# A nanobody against a TonB C-terminal domain

A tryptophan in a surface loop lay at the heart of this site, with two nanobody loops meeting around it. It belonged to the target, a TonB C-terminal domain-containing protein from a Rikenellaceae bacterium. All structures and changes in binding described here were computed, and none was measured in the lab.

Target sequence: MYVYQRYPREAVRDGIQGRVLVDFVIDTKGKVSEVKVSKGVDELLDAEAVRVISSSPDWKPAMMGGKKVKCAMSVYVDFKLEKRK

Starting nanobody sequence: QVQLQESGGGTVQPGGSLKLSCSAAPENLSSFNNVGWFRQAPGQEREFVAGINWRIGLLYYADSVKGRFTISRDNAMNAVYLQMNSVKAEDTAVYYCAAAGGKSPKLYEEDVDYWGQGTQVTVSS

Backbone model:
């Protein structure tokens, strides 16, 4: 199952763009938890960033010494508007 | 069959900047879920540097380059860029563009479908 970014409609209308920094944890099964915005841009973009990270599947657990381990991660969720007709 | 082409490599002084580019043919880079950069210094294993997930808009970095390198994309130019700032001697390596079509949210080396030929970056005084 794929998760796709949904650019919030009001953010598109108002030209709001940016990169939302999201912290989270991946457990030994690759499950995402503890999702937190550590550097936000706008409340609409921040909420969408949390949604896509929280619902994203198929993360691989980190490995240490051949063993699956819990791992903290930080990523940007990029919201960039491109001109289209 | 997809061909990835890197450019922009060269020699740069410590603390300087360099911008790498990756393009694809015949397909667009946006047709892959993940595109990004790995690097390999002589005698070392290839290591992840930075990546983009096109589907989610995810931008992610190895800890060793966070705050210094910026990955970006340009759909019109069918290109992914790596802006390397505040470079250090340990950044000296061959940099490879990599693309993966799998479902994973980030670029894992074992999932890479296509590799570029590599471009040399040398940080020296």
């Amino acid at each position: 199952m794929y998760v796709y970014q949904r650019y919030p409609r009001e953010a598109v209308r108002d030209g709001i763009q940016g990169r939302v920094l999201v912290d989270f944890v991946i457990d030994t099964k690759g499950k995402v938890s503890e999702v937190k915005v550590s550097k936000g841009v706008d409340e609409l973009l921040d909420a969408e960033a949390v949604r896509v990270i929280s619902s994203s599947p198929d993360w691989k657990p980190a490995m240490m010494g051949g063993k699956k381990v819990k791992c903290a991660m930080s990523v940007y969720v990029d919201f960039k508007l491109e001109k289209r007709k | 069959q997809v061909q990835l082409q890197e450019s922009g490599g060269g020699t740069v002084q410590p603390g300087g900047s360099l911008k790498l580019s990756c393009s694809a043919a015949p397909e667009n880079l946006s047709s892959f879920n993940n595109v990004g950069w790995f690097r390999q210094a002589p005698g070392q294993e290839r290591e992840f540097v930075a990546g983009i997930n096109w589907r989610i808009g995810l931008l992610y970095y190895a800890d060793s380059v966070k705050g210094r390198f910026t990955i970006s994309r340009d759909n019109a130019m069918n290109a992914v860029y790596l802006q390397m700032n505040s470079v250090k001697a340990e950044d000296t390596a061959v940099y490879y563009c990599a693309a993966a079509g799998g479902k994973s949210p980030k670029l894992y080396e074992e999932d890479v479908d296509y590799w570029g030929q590599g471009t040399q970056v040398t940080v020296s005084s």

Numbering runs sequentially along each chain, without an antibody scheme. The binder's CDR2 ran beside the target strand V75 to D78, forming backbone hydrogen bonds, and also reached the target's N-terminal segment, Y2 to Q5. CDR3 covered the target loop carrying that tryptophan, W59, and its neighbor K60. Each design was made from the best one so far, called the reference, and compared with it.

## CDR1 and the center of the interface

The first design made the substitution L29I in the binder's CDR1, where L29 had no consistent contact with the target. The change was predicted to favor binding, and this design became the reference. I29 made no consistent contact either, although binder K106 now touched target M73. The contacts offered no clear explanation, and any effect was probably indirect.

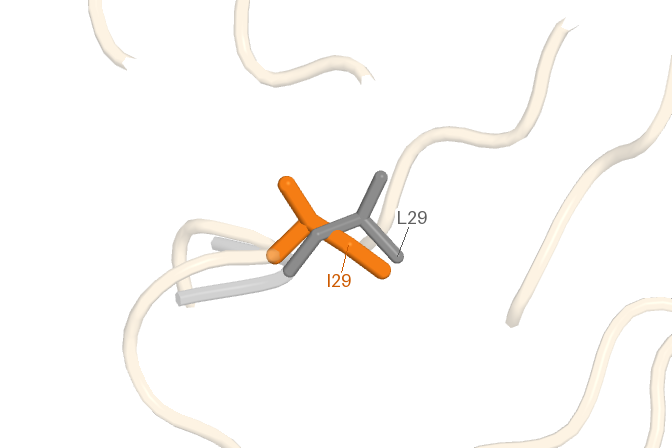
L29I, with no target residue near enough to draw; close-ups show old side chains in gray, new ones in orange and target residues in blue. Throughout, dashed lines are the polar contacts of just the one model drawn; the text goes by what most predictions agree on, which may be fewer bonds.

The next design combined L58E and P105N. Binder L58 had rested against target W59 and V75, and binder P105 against target S56, D58 and W59. The model suggested that the pair severely hindered recognition, and it was dropped. No reliable complex emerged. Polar groups probably suited the nonpolar surface around W59 poorly, though neither substitution could be blamed alone.

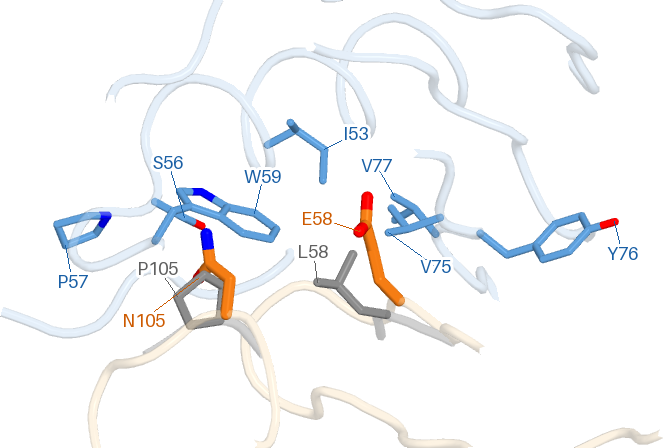
L58E and P105N laid onto the earlier pose, near target I53, W59 and V75.

G57I added a side chain where the binder's glycine had shared a backbone hydrogen bond with target D78. Against the reference, it likely lost on binding and was set aside. The bond survived, I57 touched D78, and binder L58 gained target I53 and V77, but binder R73 lost its salt bridge to D78. A branched side chain may have strained a backbone shape that glycine adopts easily.

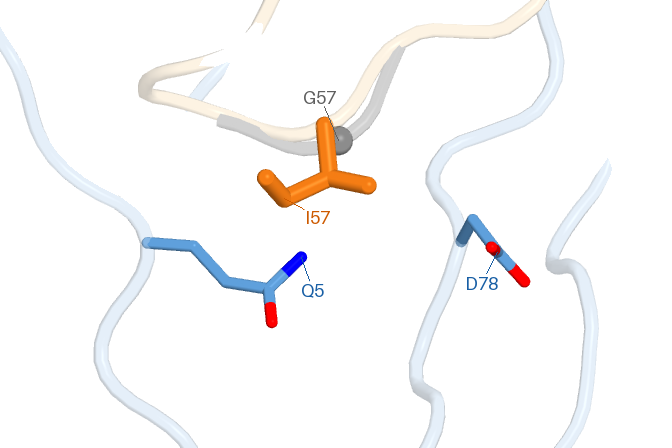
G57I beside target Q5 and D78.

P105F replaced only the binder proline lying on target S56, D58 and W59. Predicted binding was greatly diminished, and the reference stayed. The model could not place this binder with confidence. Proline is compact and restricts the backbone, so phenylalanine may have crowded the site or let CDR3 lose its shape.

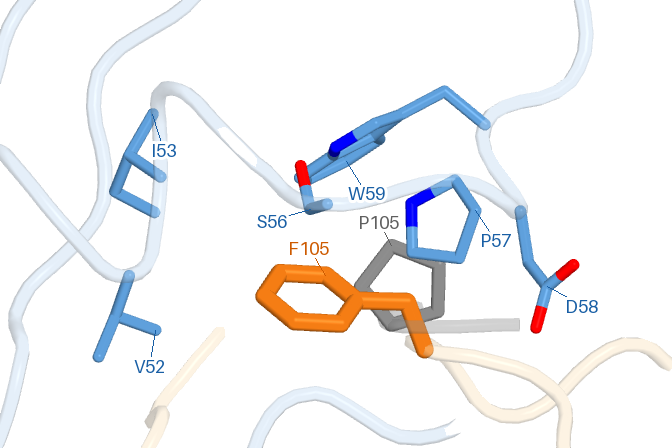
P105F among target S56, P57, D58 and W59.

L59Y changed a binder leucine that touched target R19 and D78 and shared a backbone hydrogen bond with target Y76. The modeled complex suggested essentially unchanged binding, so the leucine stayed. Tyrosine kept all these contacts, and the position seemed to have room for a ring. Binder R73 again lost its bridge to D78, which argued that the bridge mattered little.

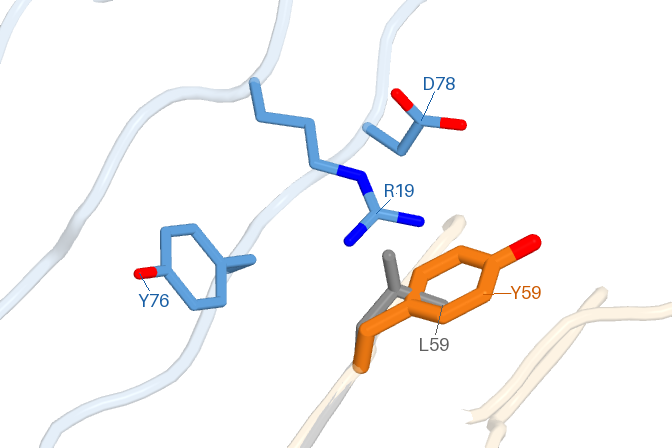
L59Y with target R19, Y76 and D78.

## The N-terminal segment and the flanks of the site

R55W replaced a binder arginine that lay against target Y2 and Y4, hydrogen-bonded to the backbone of V3, and paired backbone to backbone with Q5. Its predicted binding was judged far worse than that of the reference, and it was discarded. No dependable arrangement of the chains was found. Arginine can lie along aromatic rings while donating hydrogen bonds from its tip, a reach that rigid tryptophan probably could not match.

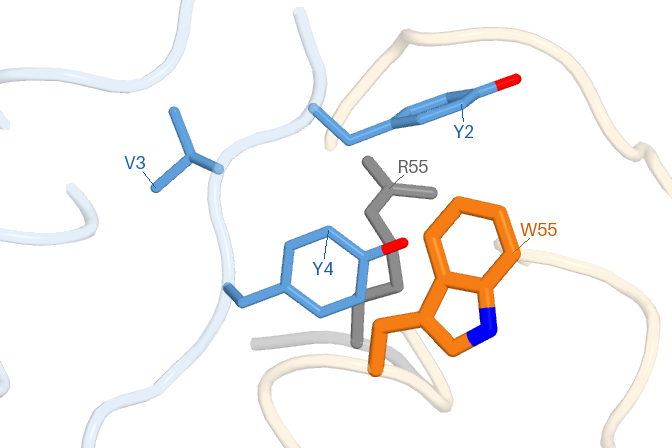
R55W laid onto the earlier pose, beside target Y2, V3 and Y4.

P105R and E110P came together, removing the binder's proline on the W59 loop and the glutamate that formed a salt bridge with target K60. These CDR3 substitutions were predicted to disfavor binding strongly and were not kept. The binding mode became uncertain. Losing proline at 105 fitted the earlier pattern, but the missing charge or new backbone constraint at 110 could also have contributed.

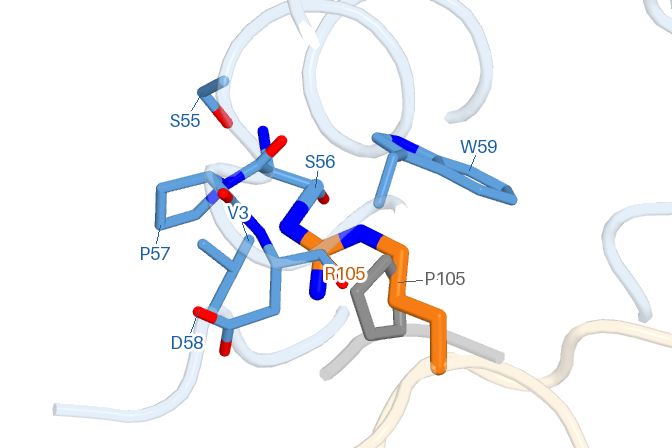
P105R near target S56, P57, D58 and W59.

Another design paired N33V with R55I. Binder N33 had only grazed target Y2, while R55 had engaged Y2 through Q5. The model suggested much poorer recognition, so the reference stood. It gave no trustworthy complex. Isoleucine lacks arginine's length and polar tip, making position 55 the likelier cause, although N33V was never tested alone.

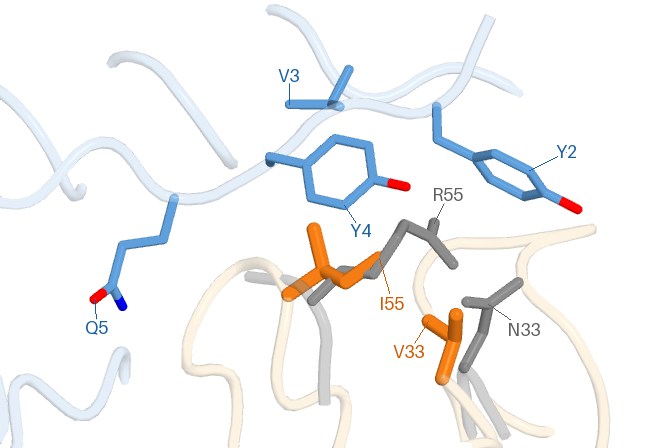
R55I and N33V laid onto the earlier pose, near target Y2, V3, Y4 and Q5.

G57D and D111F altered the binder glycine bonded to the backbone of target D78 and the aspartate paired with target K60. This design likely lost to the reference by a wide margin and was abandoned. Its position on the target was unresolved. Either change was a plausible cause, since one put an acid near D78 and the other removed an acid from K60.

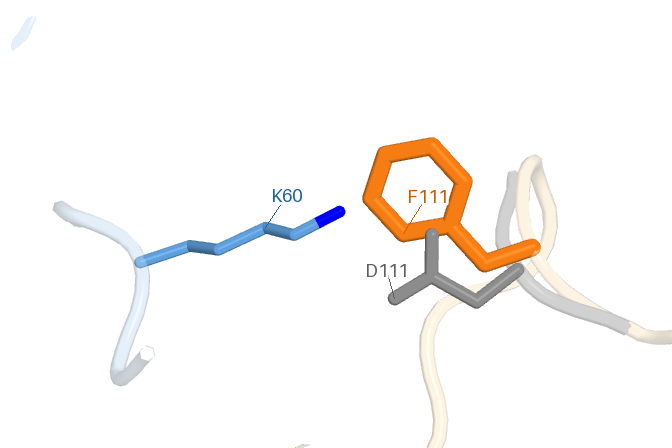
D111F laid onto the earlier pose, next to target K60.

L59F returned to the binder leucine beside target R19, Y76 and D78. Predicted binding was preserved, and with no gain the reference remained. F59 kept the leucine's contacts. Binder K103 gained target M1 and binder Y108 gained target W59, while the R73 bridge disappeared. As with tyrosine, an uncharged ring appeared acceptable here without adding anything useful.

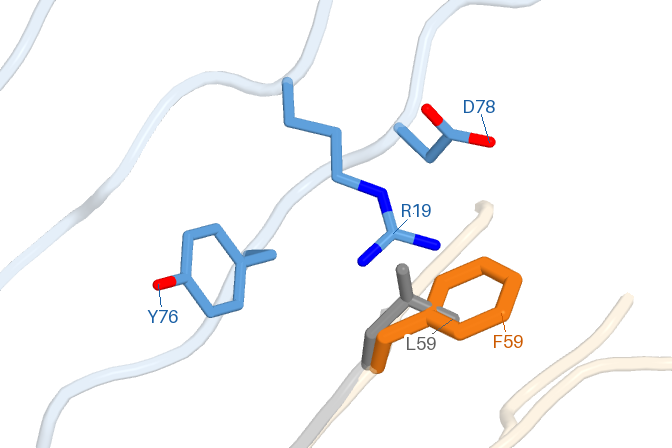
L59F with target R19, Y76 and D78.

## CDR3 around the target's lysine

Y108F removed the hydroxyl from a binder tyrosine that lay against target K60 and hydrogen-bonded to its backbone. The modeled complex suggested much looser binding, and tyrosine was retained. F108 still rested on K60, but the hydrogen bond was gone. Because the two side chains differ only in that hydroxyl, this was good evidence that the bond mattered in the model.

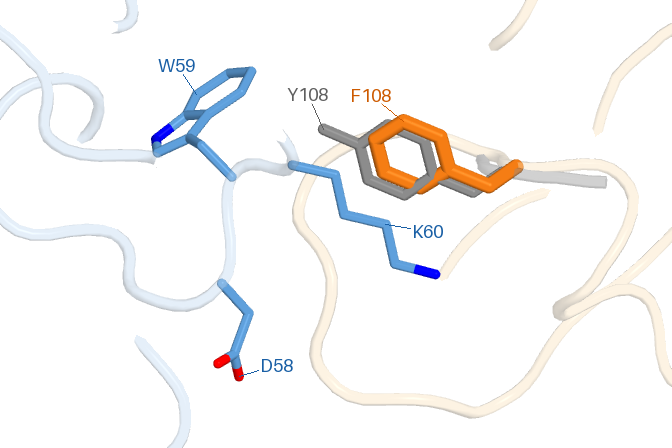
Y108F beside target D58, W59 and K60.

Y108T put a short, hydroxyl-bearing side chain in place of the same binder tyrosine on target K60. Its predicted binding was rated far worse, and it too was rejected. T108 only brushed K60 and made no bond to its backbone, and the binder's R73 bridge was lost. A hydroxyl apparently helped only when the ring held it far enough out.

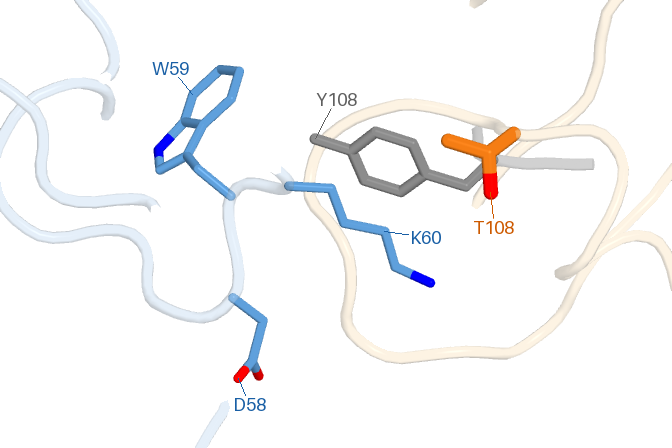
T108 from the Y108T substitution, near target D58, W59 and K60.

K103L and S104D changed adjacent binder residues. K103 had touched target Y2, and S104 had hydrogen-bonded to the backbone of target D58. Together they were predicted to weigh heavily against binding and were left behind. The model settled on no convincing complex. Aspartate may have lost the serine's bond and repelled D58, but its effect could not be separated from the leucine's.

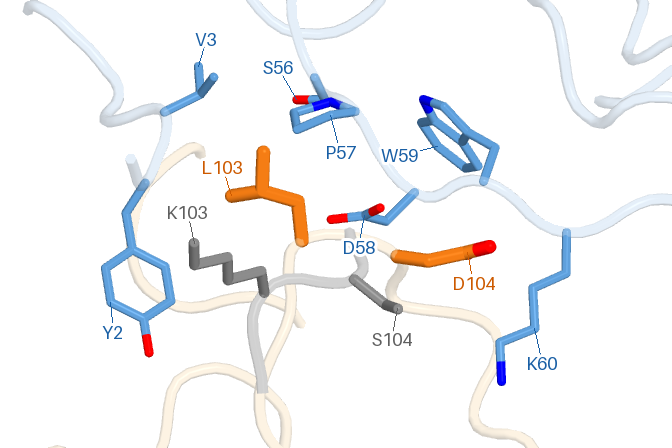
K103L and S104D laid onto the earlier pose, near target Y2, P57, D58 and W59.

P105I with Y108L replaced the binder's proline against target W59 and its tyrosine against target K60. The model suggested that recognition suffered badly, and neither was carried forward. No credible docking resulted. Both positions had already proved sensitive alone, and hydrophobic replacements probably supplied neither proline's shape nor tyrosine's hydrogen bond.

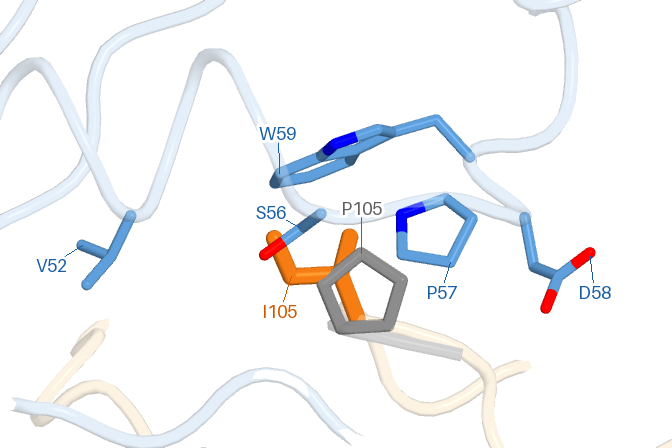
P105I laid onto the earlier pose, near target S56, P57, D58 and W59.

D111N neutralized the binder aspartate that formed a salt bridge with target K60. It likely fell far behind the reference on binding, so aspartate stayed. N111 had no lasting target contact, and binder R73 and K106 lost their contacts with target D78 and M73. Since asparagine is nearly the same size, the negative charge was probably what counted.

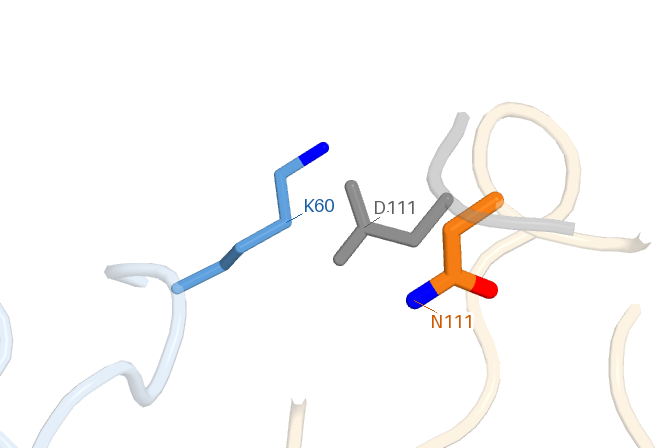
D111N next to target K60.

## The margins at target M73 and R19

K103G and K106M replaced the binder lysines that touched target Y2 and M73, respectively. Predicted binding was enhanced, and this design became the reference. G103 only skimmed target Y2, P57 and D58, whereas M106 lay against both W59 and M73. The binder's R73 bridge was lost here as well. Methionine plausibly suited that nonpolar patch better than lysine, and glycine may have eased the loop's fit, but the credit belonged to the pair.

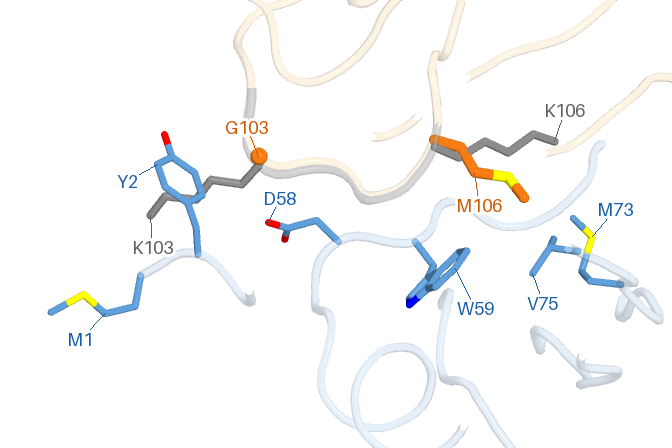
K106M and K103G with target Y2, D58, W59 and M73.

L59R placed a charge where the binder's leucine had touched target R19 and D78 and bonded to the backbone of Y76. The modeled complex suggested far weaker binding than the new reference, which was kept. R59 held the backbone bond and formed a salt bridge with D78, but it also came close to R19. Because uncharged rings had been tolerated, repulsion from R19 probably outweighed the new bridge.

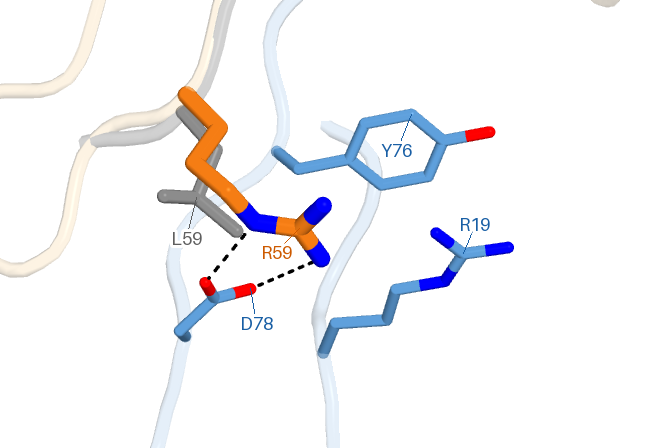
L59R with target R19, Y76 and D78.

## What the target wants from a binder

The best design carried L29I, K103G and K106M. It had a confidently modeled interface and was predicted to bind far better than the starting nanobody.

Final nanobody sequence: QVQLQESGGGTVQPGGSLKLSCSAAPENISSFNNVGWFRQAPGQEREFVAGINWRIGLLYYADSVKGRFTISRDNAMNAVYLQMNSVKAEDTAVYYCAAAGGGSPMLYEEDVDYWGQGTQVTVSS

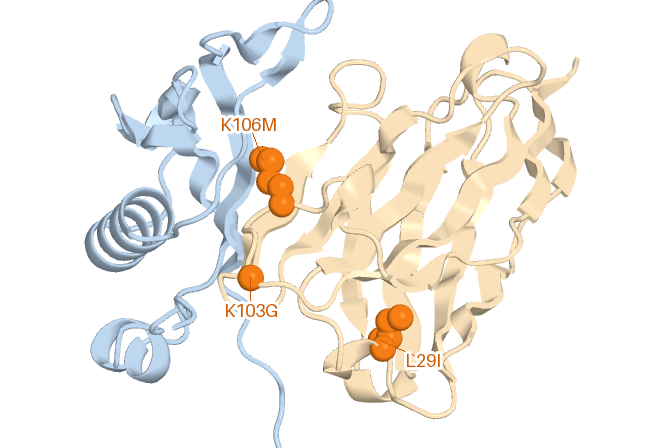
The final complex, with the target pale blue, the binder pale orange and side chains that differ from the start as orange spheres.

The predictions favored compact or flexible nonpolar side chains around target W59: binder P105, with L58 also reaching target V75 and M106 reaching target M73. The evidence was firmest for the proline, since the other two were changed only in pairs. At target K60, they favored binder Y108 with its hydroxyl and a negative charge at 111, with E110 as a further acidic partner.

Along the target's strand, they favored CDR2 backbone pairing, with glycine at binder position 57 and an uncharged leucine or aromatic at 59. Binder R55 was the preferred partner for the target's N-terminal segment. Binder I56, Y60 and Y61 also lined the interface but were never varied.

The changes to avoid, by these predictions, were replacing binder G57, R55 or P105, removing the Y108 hydroxyl or D111 charge, and bringing a positive charge close to target R19.